Interviewer: A phenylalanine sits among the hydrophobic side chains on the strands of our target, the Panacea domain-containing protein from Acinetobacter baumannii.

The target's sequence is: MNKKISAMDVANYIVWYVNNNFVDNLTLTPLKLQKVLYYVHAEYLARNNGKPLFNENVEKWQYGPVVRNVYFEFKIHGTDHIQFPHSILKVTESTDGIPSFEMIEFNEDVIESCPDTASLIKDVVDKLIEVPAFDLVEKTHQEPMWADDKVRILSGERGLVYDNAEITKYFQSNKII

The starting minibinder, of 64 residues, is: MKRIRVRLDAKITNLKTGETTYRSKEQTLSERTIRHIKDRGGKYVVDYNINGDSLLAQVLVKEL

The two are predicted to dock like this:
Amino acid sequence: MNKKISAMDVANYIVWYVNNNFVDNLTLTPLKLQKVLYYVHAEYLARNNGKPLFNENVEKWQYGPVVRNVYFEFKIHGTDHIQFPHSILKVTESTDGIPSFEMIEFNEDVIESCPDTASLIKDVVDKLIEVPAFDLVEKTHQEPMWADDKVRILSGERGLVYDNAEITKYFQSNKII
Amino acid sequence: MKRIRVRLDAKITNLKTGETTYRSKEQTLSERTIRHIKDRGGKYVVDYNINGDSLLAQVLVKEL
């Protein structure tokens, strides 16, 4: 399978999976979505010796790891449960060098066509979905990738990015699942 | 389910040269997608690279 999966594809799949497979009283807030997305990213790296599922950077924020474009897309939900995947504005190249634009509605087959990837996402979601969002934040704060940069993060230093090699090494020895 | 026609109006700026081009396109989208677009004000801003150029696209989505 080609490397075409984006962080938004994964985030949307998480939203879809939670809402279609967990009934009533579960809350998938924007904050929790980011943490679950991070642990999906981390688990994939660990299982694939540092090969990433998606190429977007994971940034180090006050409340833990964040994928920036996913944050901006879902922040409108505030502290509310996210009920539906979001459409994506996709840029496509045309032959005249001027891009064309299309709104792409969610299709679970983007992920489901890669059964191992789908299974991995479901395993991580199943493990973490009942964990409160701030407990997940605290979990990320205790991991060296965040903790070693705590002073820099809390002082407001911008542009701090997780190193995929460090994530890989840590979670190969400290299983998420 | 009901599909609704929209128009996408893009203003595309080359960040190196300042040159601006305009593109328009129609498509149909679900009612749920339209509600989501309206909730964010119908406007998208996207940075992208094509053939080494950095481009900024400002896209307005409007229900027809």

How do they meet?

Designer: That phenylalanine, target F101, faces the binder's sheet, along with target L89, P99 and M103. The binder's helix reaches the target loop around F84 and H86. Every residue we discuss from 73 upward is the target's, and lower numbers are the binder's. All structures and binding effects here are computed predictions, not measurements.

Interviewer: The first trial is A10->R, on the first strand, where alanine touches F101. What happens?

Designer: It comes out behind the start in the prediction, so the start remains the reference, the best design so far, on which each substitution is made. Arginine touches F101 and hydrogen-bonds to its backbone, but L8 loses F101 and E102. The long side chain may crowd its neighbour.

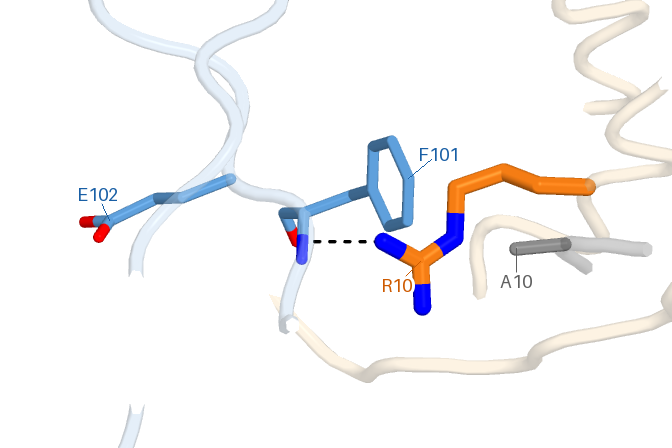
A10->R near target F101 and E102, with the old side chain gray, the new one orange and target residues blue. Each close-up shows one of several predicted models, with close polar atoms joined by dashes; the text goes by what most predictions agree on, which may be fewer bonds.

Interviewer: What about R32->Q? That helix arginine rests against F84.

Designer: The prediction is level, and the reference stays. Glutamine also lies against F84, so either side chain seems adequate in this setting.

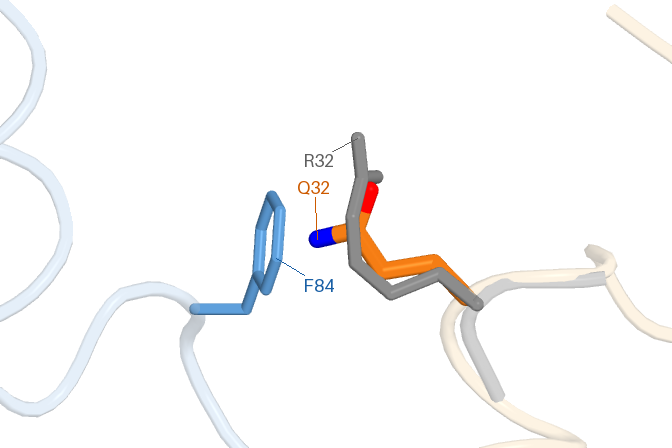
R32->Q beside target F84.

Interviewer: V59, on the fourth strand, touches L89 and F101. How does V59->I fare?

Designer: It comes out even and is not kept. Isoleucine retains L89 but loses F101, while H36 gains contact with F84 and a hydrogen bond to the P85 backbone. These changes may offset each other.

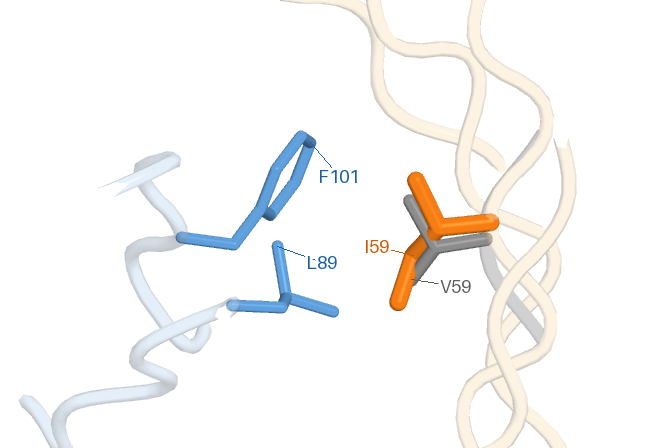
V59->I with target L89 and F101.

Interviewer: And I50->L, in a loop that meets E93 and P99?

Designer: The prediction hardly moves, so isoleucine stays. Leucine touches only P99, and H36 no longer rests against H86. Neither lost contact appears decisive.

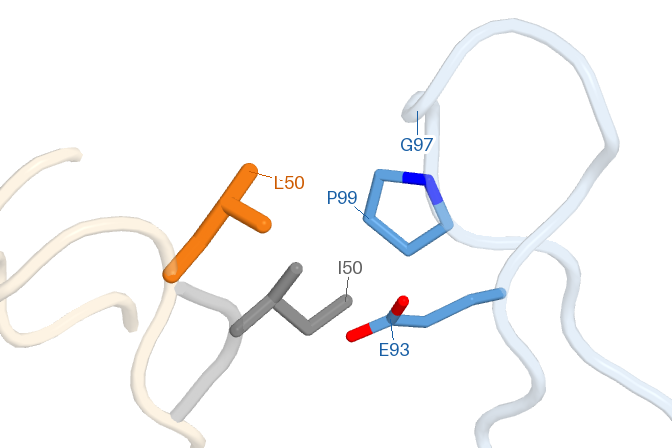
I50->L near target E93, G97 and P99.

Interviewer: K25->I replaces a second-strand lysine that forms a salt bridge with E102.

Designer: It ties with the reference and is set aside. Isoleucine lies against S100 and F101, while Y48 loses F101. The new packing may compensate for the missing charge pair.

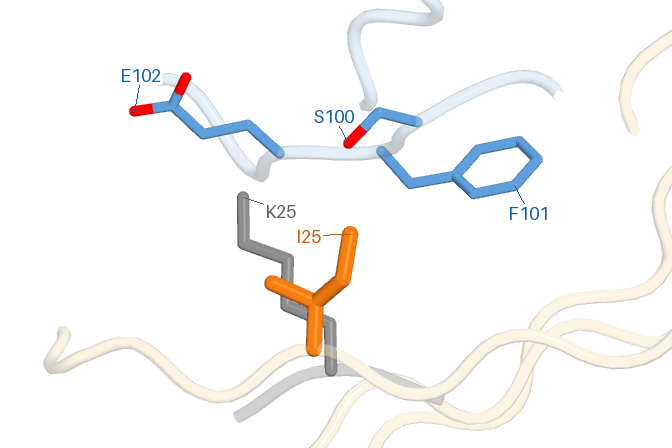
K25->I alongside target S100, F101 and E102.

Interviewer: On that strand, R23 touches I98 and hydrogen-bonds to the backbone of I98 and P99. What does R23->V do?

Designer: It comes out far ahead in the prediction and becomes the reference. Valine settles against F101, as does K25, while T21 reaches P99 and L55 reaches V91. The K25 salt bridge goes, as do the contacts of L8 with E102 and I12 with F101. Valine is compact and suits strands, so it probably lets the sheet fit this nonpolar patch better, outweighing the lost polar bonds.

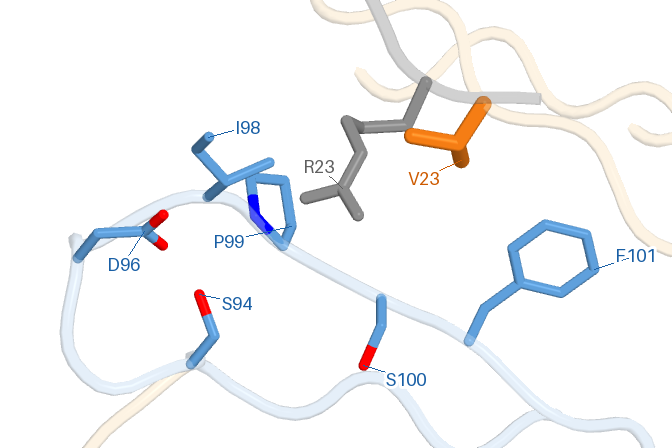
R23->V with target I98, P99, S100 and F101.

Interviewer: In the helix, H36 now touches H86 and hydrogen-bonds to H86 and S87. What about H36->Q?

Designer: The prediction puts it ahead, so the reference now carries R23->V/H36->Q. Glutamine hydrogen-bonds to the backbone of P85 and S87, and T33 gains packing and a hydrogen bond with S87. A flexible amide that both donates and accepts hydrogen bonds may match this loop's backbone better than a ring does.

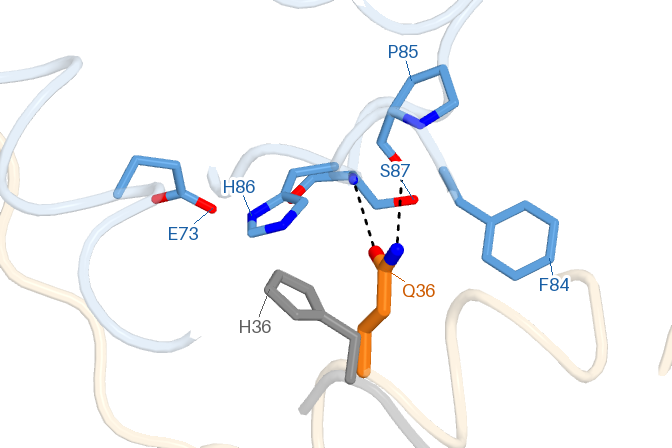
H36->Q by target F84, P85, H86 and S87.

Interviewer: Y44, on the third strand, lies against L89 and M103. What follows from Y44->F?

Designer: A level result, and tyrosine stays. Phenylalanine keeps the same partners, which suggests that the hydroxyl contributes little.

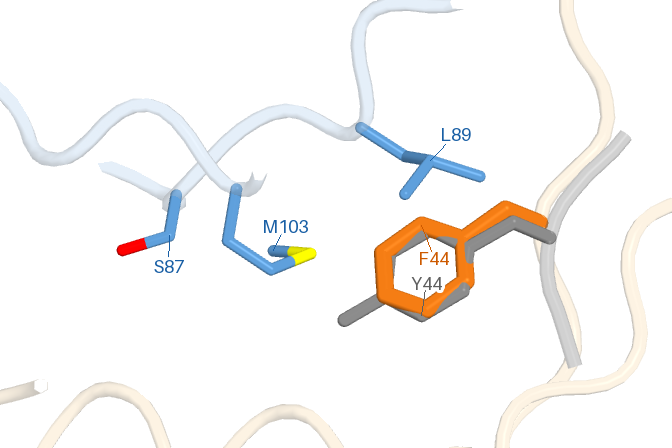
Y44->F with target S87, L89 and M103.

Interviewer: And Y44->G, at that same contact with L89 and M103?

Designer: That comes out far behind in the prediction. Glycine makes no lasting contact with the target, although I12 picks up V91. Removing the ring probably leaves a hollow, and glycine may also loosen the strand.

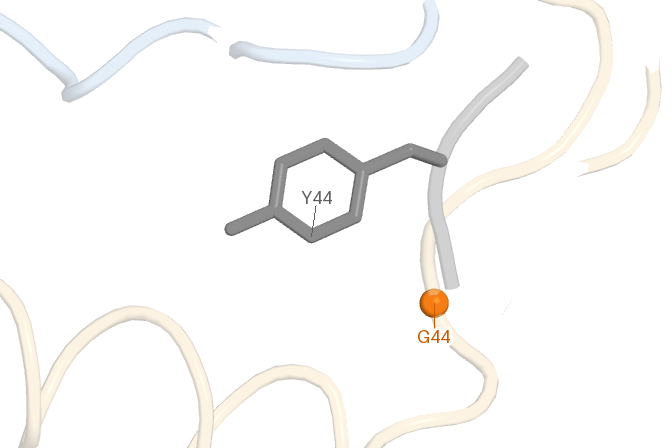
Y44->G, with the old binder laid onto the new pose and no target residue near enough to draw.

Interviewer: R32->Q comes up again, on the present reference, where arginine still touches F84.

Designer: This time it falls behind in the prediction. Glutamine keeps F84, but the sheet rearranges: T21 loses P99, V23 loses F101, and K25 loses its hydrogen bond to the F101 backbone, while I12, Y48 and A57 meet F101. The local contact does not explain the result. A substitution's effect can evidently depend on the rest of the design.

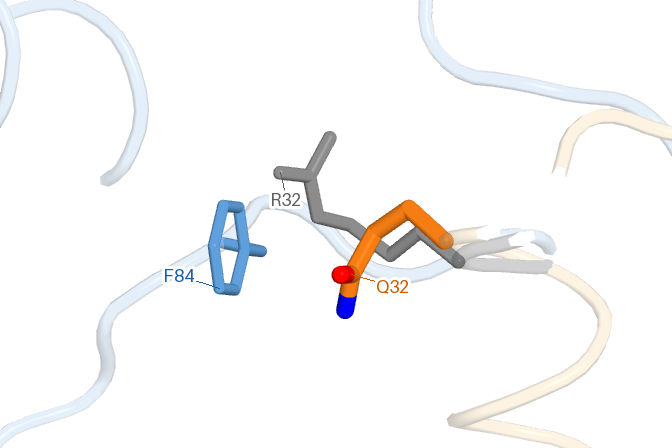
R32->Q next to target F84.

Interviewer: How about L8->I, where the first-strand leucine touches F101?

Designer: It draws level and is not adopted. Isoleucine still meets F101, though V59 loses L89. An aliphatic side chain of the same size seems to serve equally well.

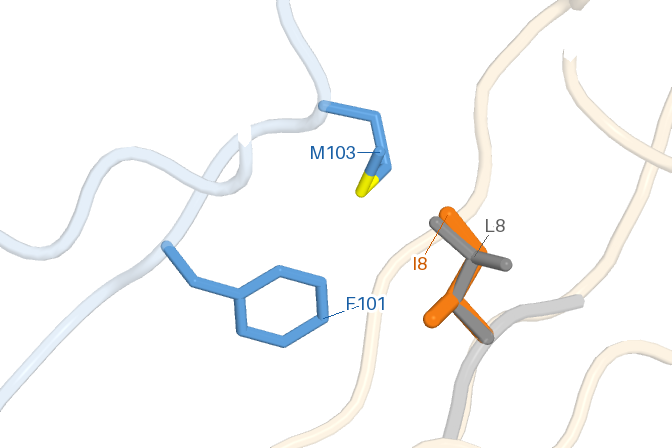
L8->I near target F101 and M103.

Interviewer: Y44->I puts a branched side chain where tyrosine meets L89 and M103. Where does that land?

Designer: Far behind in the prediction. Isoleucine reaches M103 but not L89, and V59 loses L89 too. Taken with phenylalanine and glycine, this suggests that the position needs an aromatic ring's reach and breadth, beyond simple hydrophobicity.

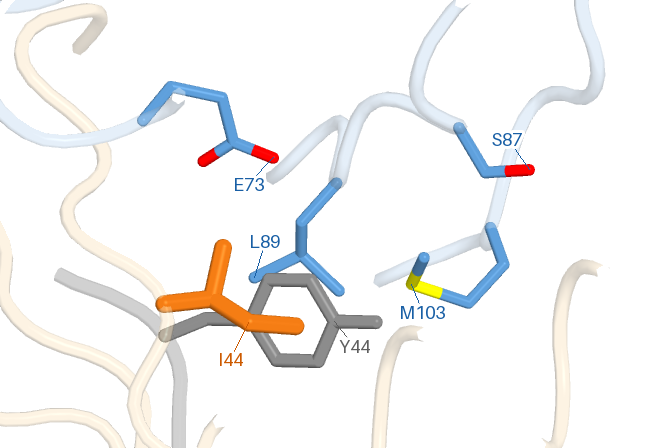
Y44->I with target E73, S87, L89 and M103.

Interviewer: L29, on the second strand, rests against M103 and E105. What does L29->K give?

Designer: The design comes out far behind in the prediction. Lysine finds no stable partner, even with acidic E105 in the site, and the binder shifts on the target. K25 and Q27 lose their hydrogen bonds to the backbone of F101 and M103 respectively, and Q27 leaves E102. Leucine's nonpolar bulk likely holds this strand in place.

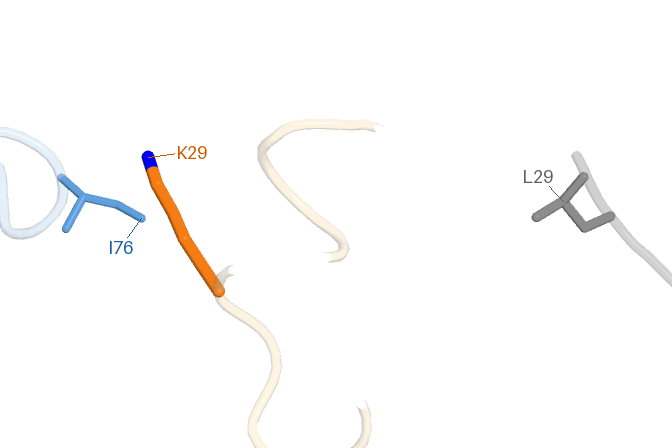
L29->K with target I76, the old binder laid onto the new pose.

Interviewer: R40->Y changes the helix arginine that forms a salt bridge with E73.

Designer: In the prediction it comes out behind. Tyrosine leans on I76 and H86, while Q36 gains packing with H86 and S87 but loses its bond to the P85 backbone. The added packing apparently does not repay the lost polar interactions.

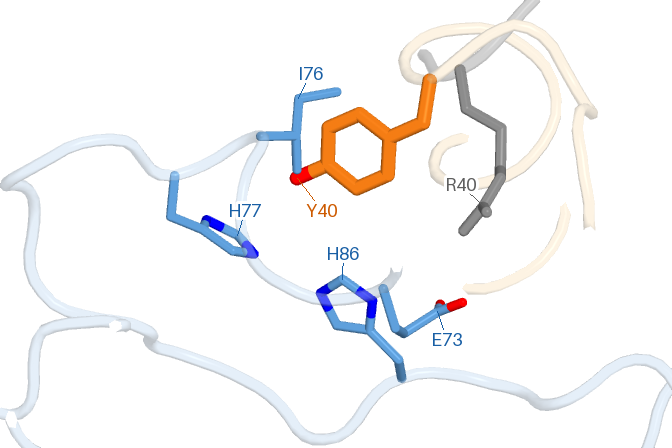
R40->Y among target E73, I76, H77 and H86.

Interviewer: V59 now touches just L89. What about V59->L?

Designer: It finishes even, so valine stays. Leucine touches M103 as well as L89, without a predicted benefit. Like the isoleucine trial, this suggests some tolerance for different aliphatic shapes.

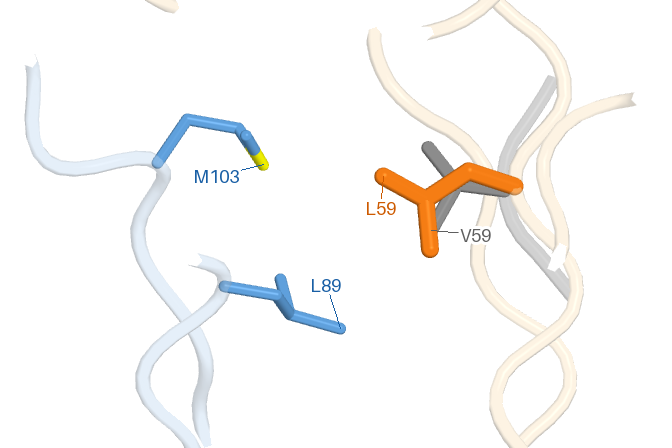
V59->L beside target L89 and M103.

Interviewer: V23->R restores the starting arginine where valine touches F101. How does it compare?

Designer: It comes out behind the reference in the prediction. Arginine lies against I98 instead. I12 and A57 gain F101 and Y48 gains P99, but T21 loses P99, K25 its packing with F101, and L55 loses V91. Those lost contacts are the ones that arrive with valine, supporting the idea that it helps seat the sheet.

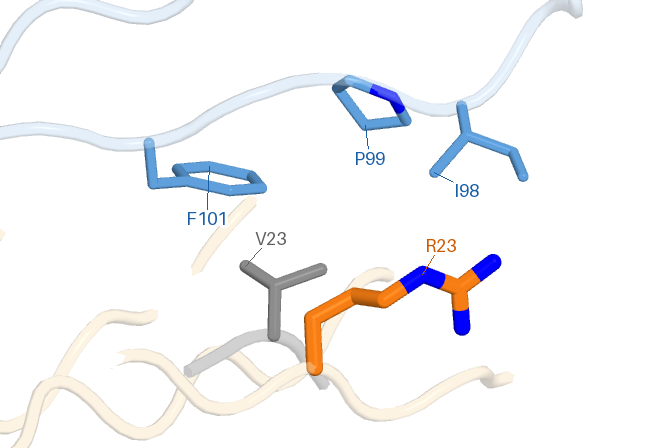
V23->R with target I98, P99 and F101.

Interviewer: And L8->Y, again replacing a leucine that touches F101?

Designer: The prediction places it far behind. Tyrosine turns to L89 and M103 and hydrogen-bonds to the M103 backbone. I12 and A57 gain F101 and Y48 gains P99, while T21 loses P99 and L55 loses V91. Since isoleucine is tolerated, the ring is probably too bulky to preserve the sheet's fit.

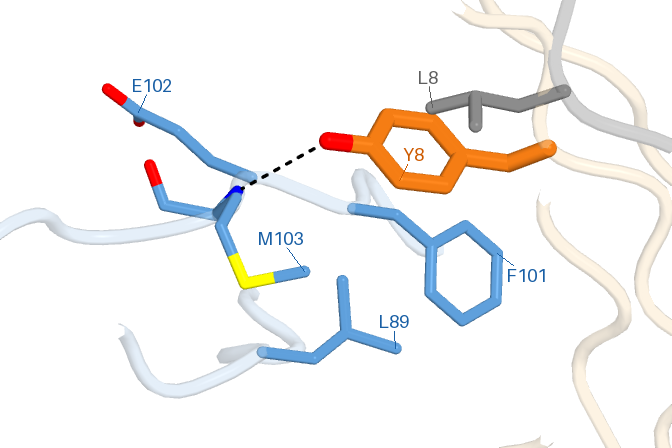
L8->Y with target L89, F101, E102 and M103, the old binder laid onto the new pose.

Interviewer: T21, on the second strand, touches P99. What happens with T21->N?

Designer: It comes out level, and threonine stays. Asparagine keeps P99, and I12 gains F101. Either small polar side chain seems to fit.

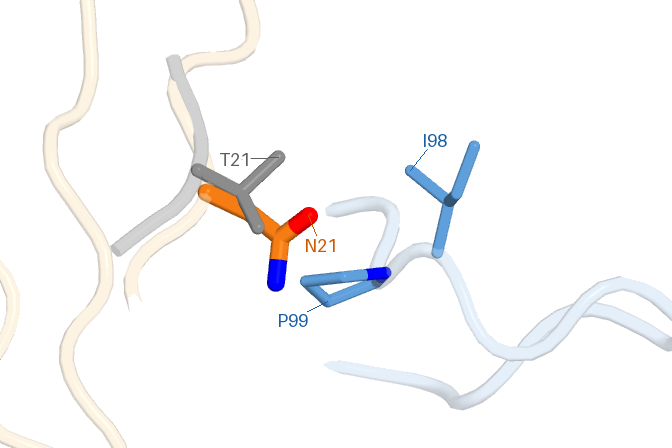
T21->N near target I98 and P99.

Interviewer: Which design is best overall?

Designer: The one carrying R23->V/H36->Q, which comes out far ahead of the start in the prediction and has a confidently modelled interface.

Its sequence is: MKRIRVRLDAKITNLKTGETTYVSKEQTLSERTIRQIKDRGGKYVVDYNINGDSLLAQVLVKEL

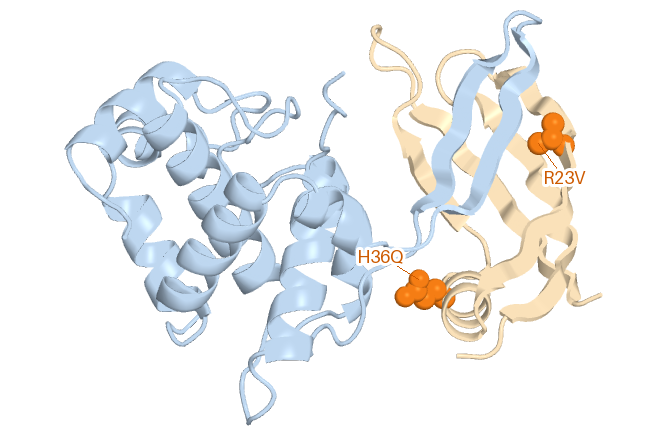
The whole final complex, with the target pale blue, the binder pale orange and the side chains from R23->V/H36->Q as orange spheres.

Interviewer: So what does this target want from a binder?

Designer: The predictions favor a largely nonpolar sheet over target L89, V91, P99, F101 and M103. On the binder, that means an aromatic ring at 44, leucine at 29, compact valine at 23, and leucine or isoleucine at 8. In the helix, they favor glutamine at 36 for the backbone of P85 and S87, arginine at 40 for E73, and, in the final design, arginine at 32 against F84. Binder R3, S30 and T33 make polar contacts with E105, though no trial tests them. Positions 21, 25, 50 and 59 tolerate the substitutions tried.

The predictions disfavor long charged side chains at 10, 23 and 29, tyrosine at 8 or 40, and removing the ring at 44. They also favor judging a substitution by the whole interface, since a new hydrogen bond at one position can come with lost packing at others.